A minibinder against a Cytophagales DUF1684 protein

The binder covers a surface of the DUF1684 domain-containing protein from Cytophagales that is built from loops, short helical stretches and a little strand. This surface displays several tyrosines, a few acidic side chains and the methionine that begins the chain.

Target sequence: MSYFPADLAYRVDARLEPFADKTQKMVVQLSDGSEEVYEKYAHAVFSLGGDIHRLLIVKQKENFSILFKDATSGHETYGGGRYIDLEPANMTGNQVIIDFNAAYNPYCAYNPNYACPLPPAENTLSIPVKAGERYVEH

Starting binder, 80 residues: SVEEILRAFYQYMVLNPSLRSESLARKQLLRLAIVLGMTEEEFEEFVKKNGIDFSNLSDEDWKEIMEKALKFYEEVVKKR

Folding the sequences together gives this model.
């Protein structure tokens, strides 16, 4: 396990954009070719690197998370993407803090026998996110 | 080395206090266990044997957990 140096620039305040239909779901592909159904919770809209970005927050049971890729994926970070877990207490009103310094590698990065959800295509950031967990090929 | 992995994980948990809720702390420790090559059964044994309570873990608690993880790795994982 290795990490980028912590950088406050990668801790962002995001606006939550909820769905009008609270029952929206999506099929998430897993690394083993299987599928799981996730609840679509909201989009988080934020500024990073001088641009506006949007990420889908998903919910499974009581867990809220962002599954994402960025321009580092498959280079400085795990090619299968990374996760950020969100606490319900930190999603107050129409705002949430997204801290990319807490981005972590799926279990599959360390044991390929695990079946890990793959980020939805819309959760691909076009910029490098040089924060959180790195990936070193062994 | 295992010591380098444990040090990196300790620093990650210290720098990210938002991960210290009971459910997130457990998830992160399981992720460390997978990195160390533990099975899920070995992880559950590790948690139970060491009486790990995931509610409200301090920095010192995480330091102690890393010491216990090294011992468990040496005694159970490395030897199989």
């Amino acid at each position: 396990m290795s990490y980028f140096p912590a950088d406050l620039a990668y801790r962002v305040d995001a606006r939550l954009e909820p769905f009008a239909d609270k029952t929206q779901k999506m099929v998430v592909q897993l690394s083993d070719g299987s599928e799981e159904v996730y609840e679509k919770y909201a989009h988080a809209v934020f500024s990073l690197g001088g641009d506006i970005h949007r990420l889908l927050i998903v919910k499974q049971k009581e867990n809220f998370s962002i599954l994402f890729k960025d321009a580092t994926s498959g280079h400085e970070t795990y090619g299968g993407g990374r996760y950020i877990d969100l606490e319900p207490a930190n999603m107050t009103g129409n705002q949430v803090i997204i801290d990319f310094n807490a981005a972590y590698n799926p279990y599959c990065a360390y044991n390929p026998n695990y079946a890990c959800p793959l980020p939805p295509a819309e959760n691909t950031l076009s910029i490098p996110v040089k924060a959180g967990e790195r990936y070193v090929e062994h | 080395s295992v010591e380098e992995i444990l040090r990196a994980f300790y620093q990650y948990m210290v720098l990210n206090p938002s991960l210290r809720s009971e459910s997130l702390a457990r998830k992160q420790l399981l992720r460390l266990a997978i990195v160390l090559g533990m099975t899920e059964e070995e992880f559950e044994e590790f948690v139970k044997k060491n009486g790990i309570d995931f509610s409200n873990l301090s920095d010192e608690d995480w330091k102690e957990i890393m010491e216990k993880a090294l011992k468990f790795y040496e005694e159970v994982v490395k030897k199989r």

The binder's first helix lies against target Met1, Tyr3 and Ala102. Its second helix runs from target Asp85 and Glu87 across Tyr104, Tyr107, Tyr110 and Tyr114. All structures here are computed, and each outcome rests on a prediction rather than a measured affinity. Each variant is made from, and compared with, the best design so far, called the parent.

In this model, Y12W appears to leave the binder better at binding the target. Tyr12, in the binder's first helix, rests on target Tyr3 and Ala102 and hydrogen-bonds to the Ala102 backbone. Tryptophan keeps both packing contacts, bonds to the target's Asn101 backbone instead, and also reaches Tyr104. The added aromatic contact plausibly accounts for the gain. This variant becomes the parent.

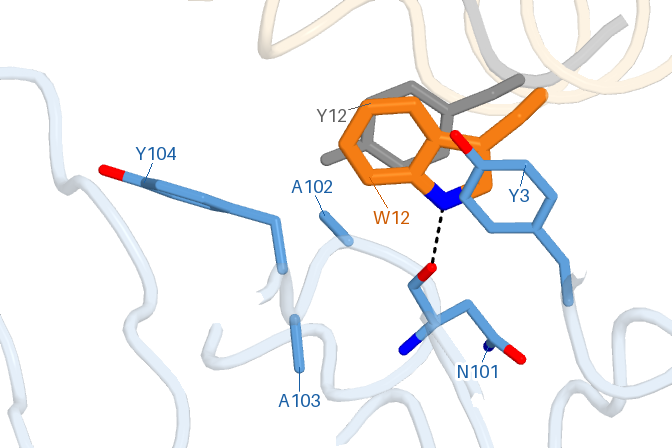
Y12W is shown with the old side chain in gray, the new one in orange, and target residues including Tyr3, Asn101, Ala102 and Tyr104 in blue. Each close-up shows one of several predicted models, with close polar atoms joined by dashes; the text goes by what most predictions agree on, which may be fewer bonds.

Predicted engagement of the target by the L19D variant wanes sharply. Leu19 sits in the loop after the binder's first helix and touches target Ala102. With aspartate, the model cannot place the binder reliably. A carboxylate is costly to strip of water, and alanine's methyl group probably offers nothing in return.

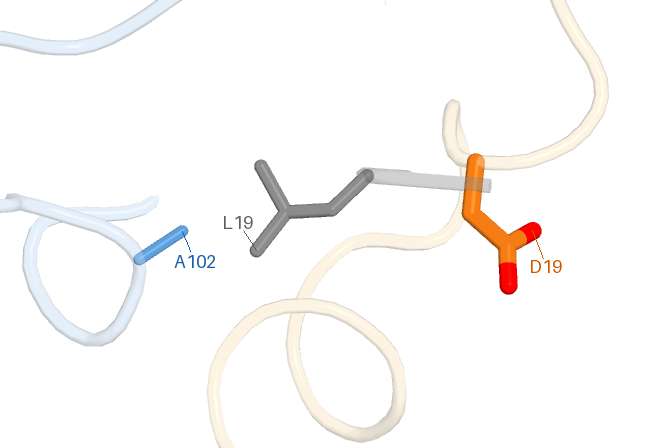
L19D is shown beside target Ala102.

Once F9R/L30I is introduced, the modelled interaction weakens greatly. In the parent, Phe9 of the first helix lies against target Met1, and Leu30 of the second against target Tyr107. The variant yields no dependable complex. Arginine brings charge to a nonpolar contact, and isoleucine branches closer to the helix backbone, so either could be responsible.

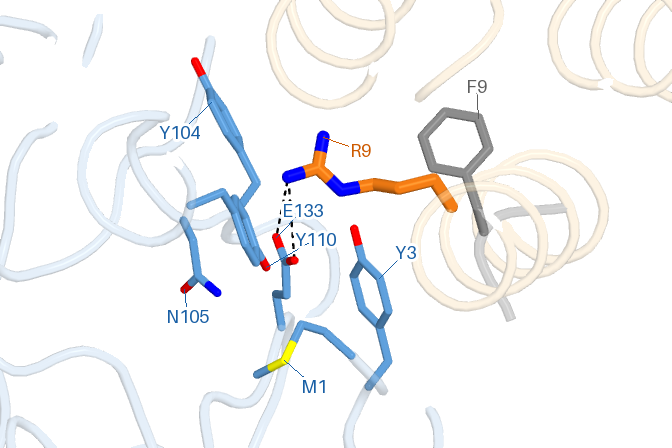
F9R is shown with target Met1, Tyr3 and their neighbors.

Bearing the R31E substitution, the binder is predicted to bind far less strongly. Arg31, in its second helix, packs against target Met1, Tyr104 and Tyr107 and forms a salt bridge with Glu133. Glutamate is shorter and would set one negative charge near another, which may explain why no convincing bound arrangement emerges.

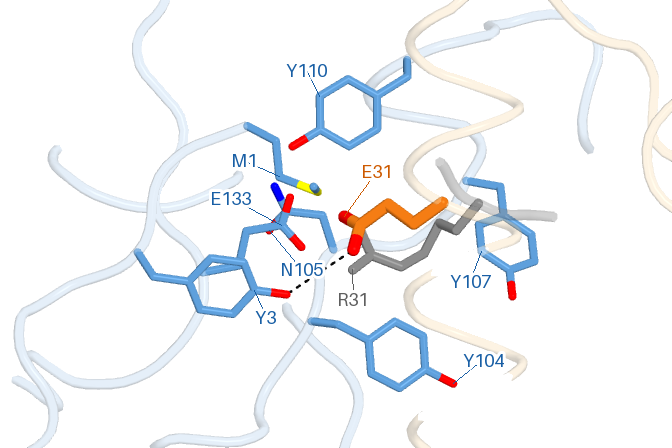
R31E is shown among target Met1, Tyr104, Tyr107 and Glu133.

The V35G variant performs much worse than the parent in the prediction. Val35, in the binder's second helix, contacts target Met1 and Tyr110. Glycine removes that side chain and tends to loosen helices, and both effects could contribute to the failure to find a credible binding position.

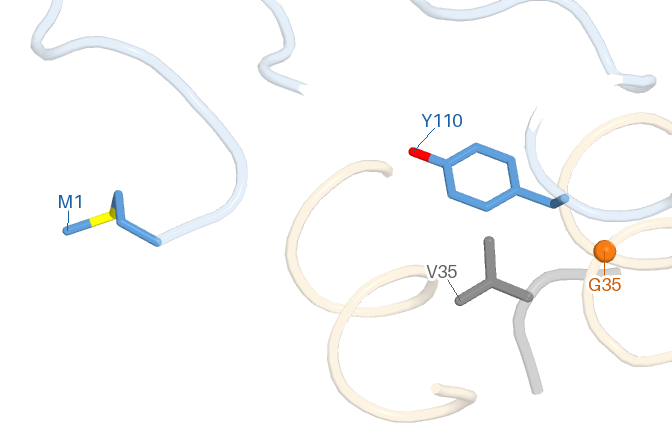
V35G is shown next to target Met1 and Tyr110.

In this model, K27H appears to leave the binder far worse at binding the target. Lys27, in the second helix, forms a salt bridge with target Asp85. Histidine, shorter and mostly neutral, instead lies against target Tyr104 and Tyr107 and hydrogen-bonds to the latter. Binder Glu40 also loses a hydrogen bond to target Tyr114. The new contacts apparently cannot make up for these losses.

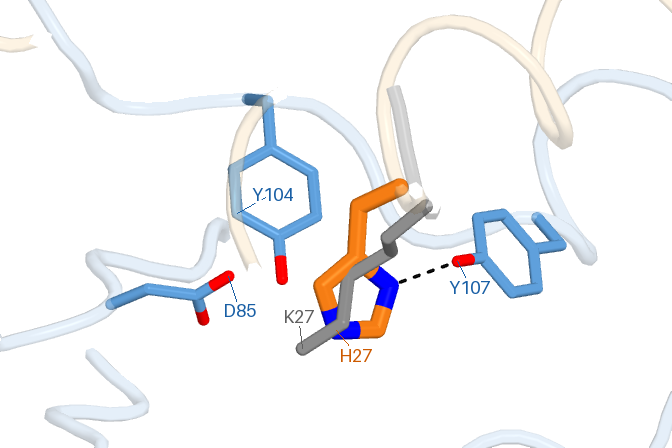
K27H is shown with target Asp85, Tyr104 and Tyr107.

Computed engagement by the R31W variant falls steeply, and its placement on the target is uncertain. Tryptophan might seem suited to the methionine and tyrosines that binder Arg31 touches, but it is broad, rigid and unable to form the salt bridge with target Glu133. Taken with R31E, this suggests that the site favors a long, flexible, positive side chain.

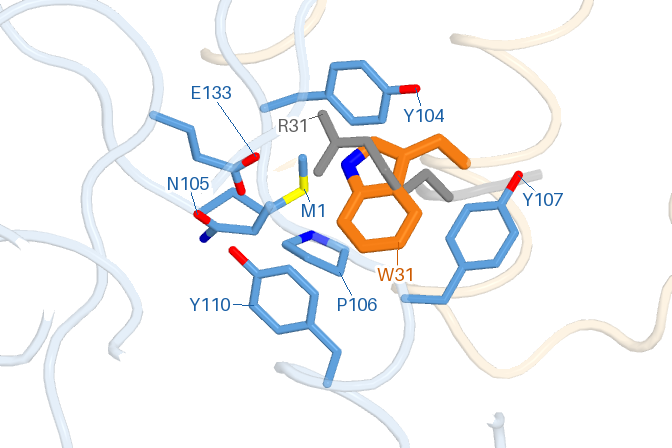
R31W is shown among target Met1, Tyr104, Tyr107 and Glu133.

With W12Y/L32S, the predicted interaction weakens markedly. Restoring tyrosine at binder position 12 gives up target Tyr104 and returns the hydrogen bond to the Ala102 backbone. Position 32, in the second helix, only grazes target Met1 as either leucine or serine, while Met1 trades contact with binder Phe9 for Ala8. The reversal of Y12W likely explains part of the drop. Leu32 may also support the binder's fold, although the contacts do not establish this.

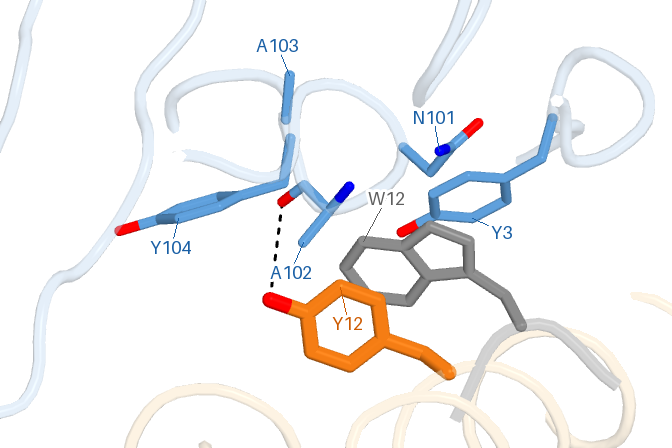
W12Y is shown near target Tyr3, Asn101, Ala102 and Tyr104.

Carrying A8Y/I34T, the binder is expected to bind much less strongly, and the model settles on no reliable complex. Ala8 in the parent's first helix touches target Tyr3, and Ile34 in the second lies against Tyr107 and Tyr114. Tyrosine might crowd the first site, while the smaller, more polar threonine might cover the second poorly. Their effects cannot be separated.

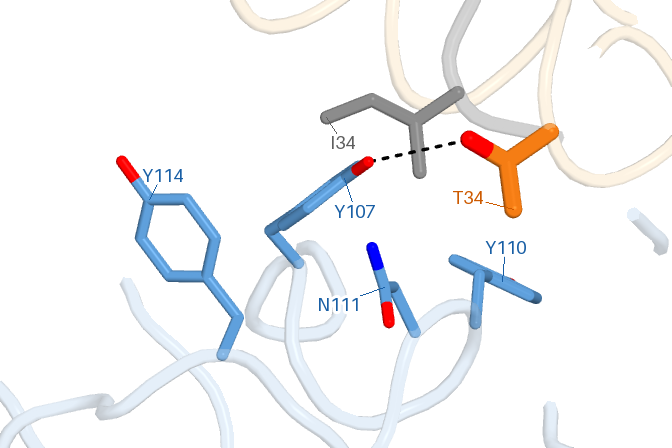
I34T is shown with target Tyr107, Tyr110, Asn111 and Tyr114.

The A8L variant is predicted to perform about on par with the parent. Leucine contacts target Tyr3 just as alanine does, and binder Lys27 picks up contacts with target Tyr104 and Tyr107 without evident benefit. Position 8 seems to have room for a larger side chain, but the change is not kept.

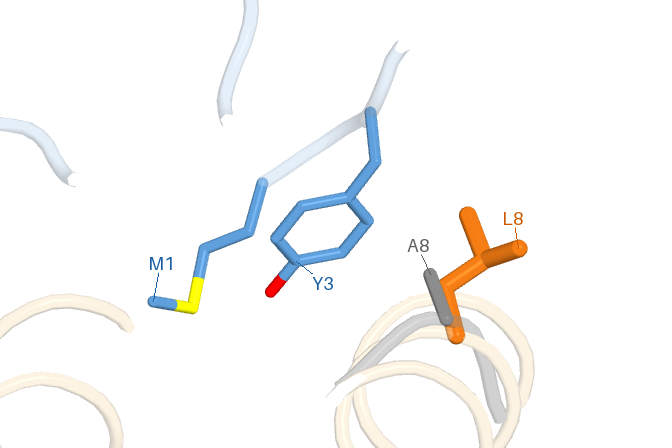
A8L is shown beside target Met1 and Tyr3.

In this model, W12S/N16L appears to leave the binder much poorer at binding. Serine at position 12 retains only target Tyr3, losing Ala102, Tyr104 and the hydrogen bond to the Asn101 backbone. In the adjoining binder loop, position 16 shifts from target Ala102 to Tyr3 and Asn101. Binder Ala8 leaves Tyr3, although Glu40 gains contact with target Tyr114. Removal of the large ring is a likely cause, but the leucine may share responsibility.

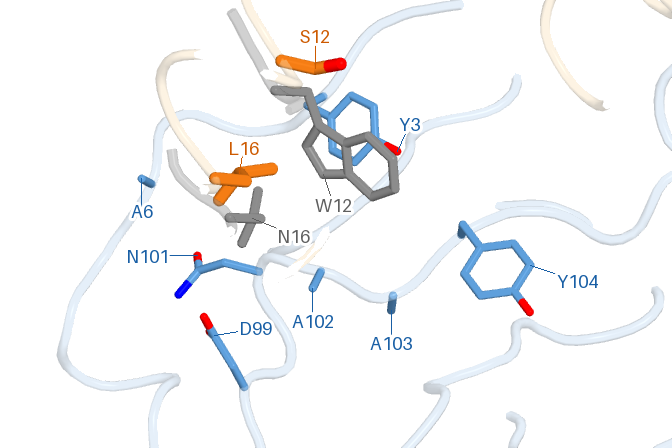
W12S and N16L are shown with target Tyr3, Asn101, Ala102, Tyr104 and nearby residues.

Modelled engagement by the F9W/R31Q variant declines drastically, leaving no trustworthy structure of the pair. Tryptophan enlarges the binder ring that meets target Met1, and glutamine removes the charge that pairs with target Glu133. The result fits the other replacements of Arg31, though it does not isolate this one.

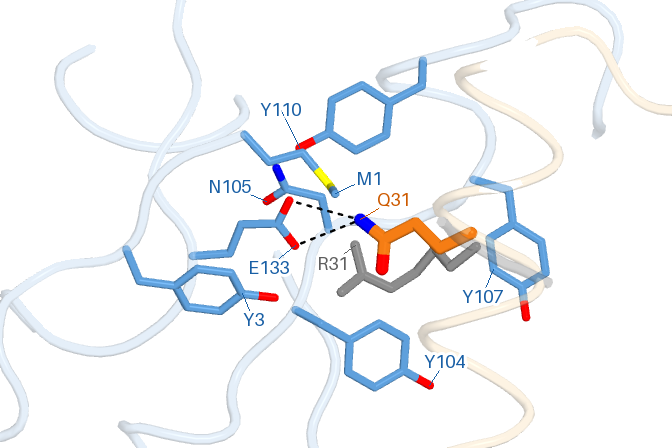
R31Q is shown among target Met1, Tyr104, Tyr107 and Glu133.

Once L24S is introduced, the predicted interaction strengthens. Leu24, early in the binder's second helix, presses against target Asp85 and Glu87, whereas serine hydrogen-bonds to Asp85. Binder Ser23 gains a hydrogen bond to Glu87, and Lys27 now touches and hydrogen-bonds to target Tyr104. A small hydroxyl group probably suits this acidic patch better than a hydrocarbon that shields it from water. The variant, carrying Trp12 and Ser24, becomes the parent.

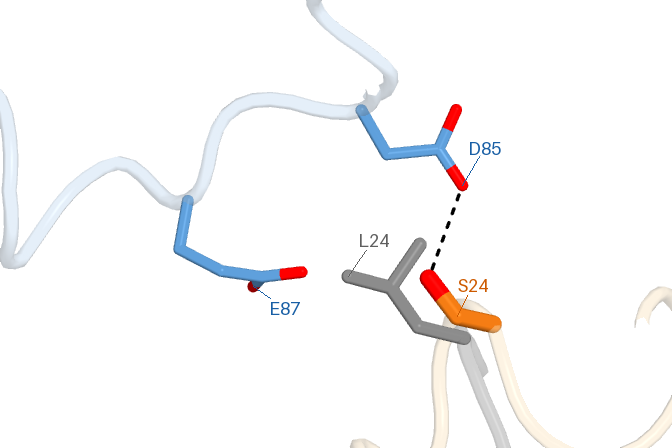
L24S is shown beside target Asp85 and Glu87.

Bearing F9A, the binder is predicted to bind less strongly. Its Phe9 rests against target Met1, while alanine loses that contact and only brushes Tyr3. Methionine packs well against aromatic rings, and the loss of this pairing is a reasonable explanation.

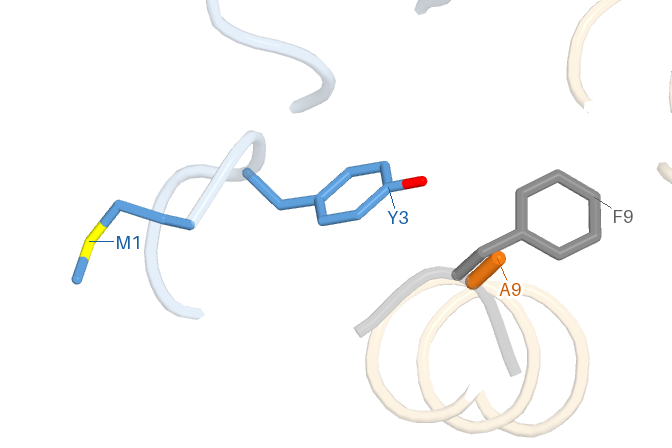
F9A is shown with target Met1 and Tyr3.

The A8K/W12F variant performs better than the parent in the calculation. Lysine at binder position 8 keeps the contact with target Tyr3, presumably through its methylene groups. Phenylalanine still touches target Tyr3, Ala102 and Tyr104, so the lost hydrogen bond to the Asn101 backbone seems dispensable. Around target Tyr104, binder Lys27 withdraws, Gln28 makes contact, and Leu19 moves over from Ala102. Binder Ile34 also reaches target Asn111. This repacking may underlie the gain, but neither change can be credited alone. Both join Ser24 in the new parent.

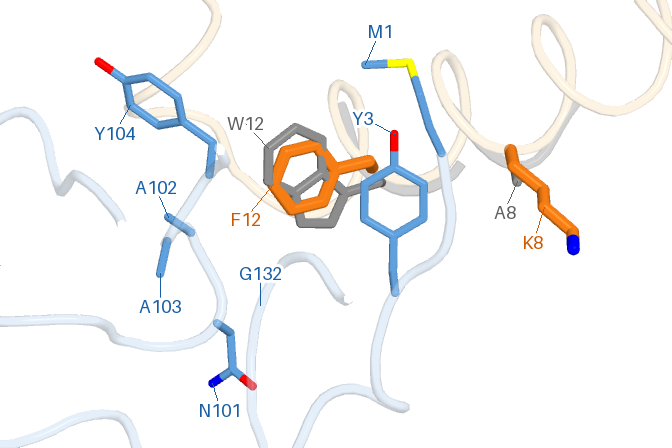
W12F and A8K are shown with target Met1, Tyr3, Asn101, Ala102, Tyr104 and their neighbors.

In this model, N16M appears to leave the binder worse at binding the target. Methionine in this binder loop keeps asparagine's contact with target Ala102 and adds Asn101, while binder Ile34 loses target Asn111. These small shifts do not clearly explain the decline, and Asn16 is retained.

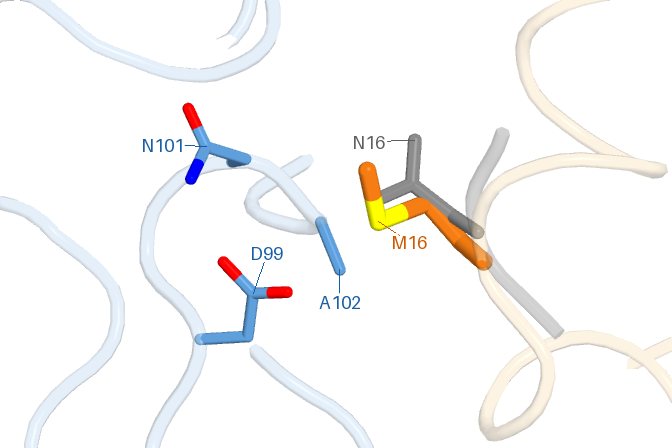
N16M is shown near target Asp99, Asn101 and Ala102.

The best design overall therefore differs from the start by A8K/Y12F/L24S. It is predicted to bind far better than the starting binder, and its interface is modelled with confidence.

Final binder: SVEEILRKFYQFMVLNPSLRSESSARKQLLRLAIVLGMTEEEFEEFVKKNGIDFSNLSDEDWKEIMEKALKFYEEVVKKR

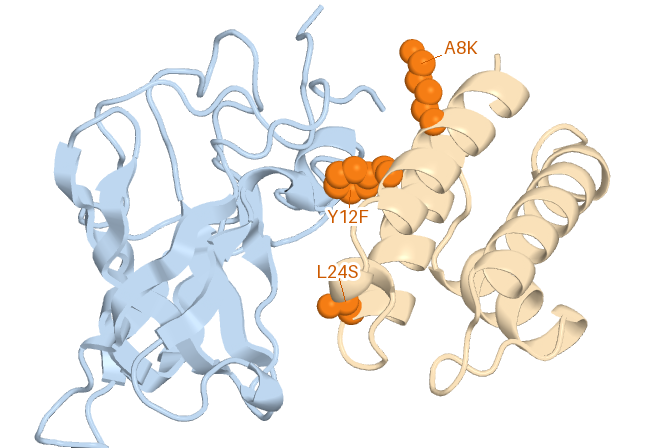
The final complex is shown with the target in pale blue, the binder in pale orange, and the side chains that differ from the start as orange spheres.

Against this target, the predictions favor nonpolar packing on the methionine and tyrosines, combined with polar partners for the acidic residues. Binder position 12 does best with an aromatic ring that spans target Tyr3, Ala102 and Tyr104. Phe9 and Val35 cover target Met1, with Val35 also meeting Tyr110, and Leu19 supplies nonpolar contact near Ala102 or Tyr104. Leu30 and Ile34 lie against Tyr107, although they were changed only in pairs with other positions. Position 8 is more permissive, accepting alanine, leucine or, alongside Phe12, lysine.

For the target's acids, the predictions favor long positive side chains, binder Arg31 for Glu133 and Lys27 for Asp85, together with a small hydrogen-bond donor at position 24. They argue against replacing either salt bridge, placing an acid at position 19, stripping the side chain back at 9 or 35, and putting leucine at 24 or methionine at 16.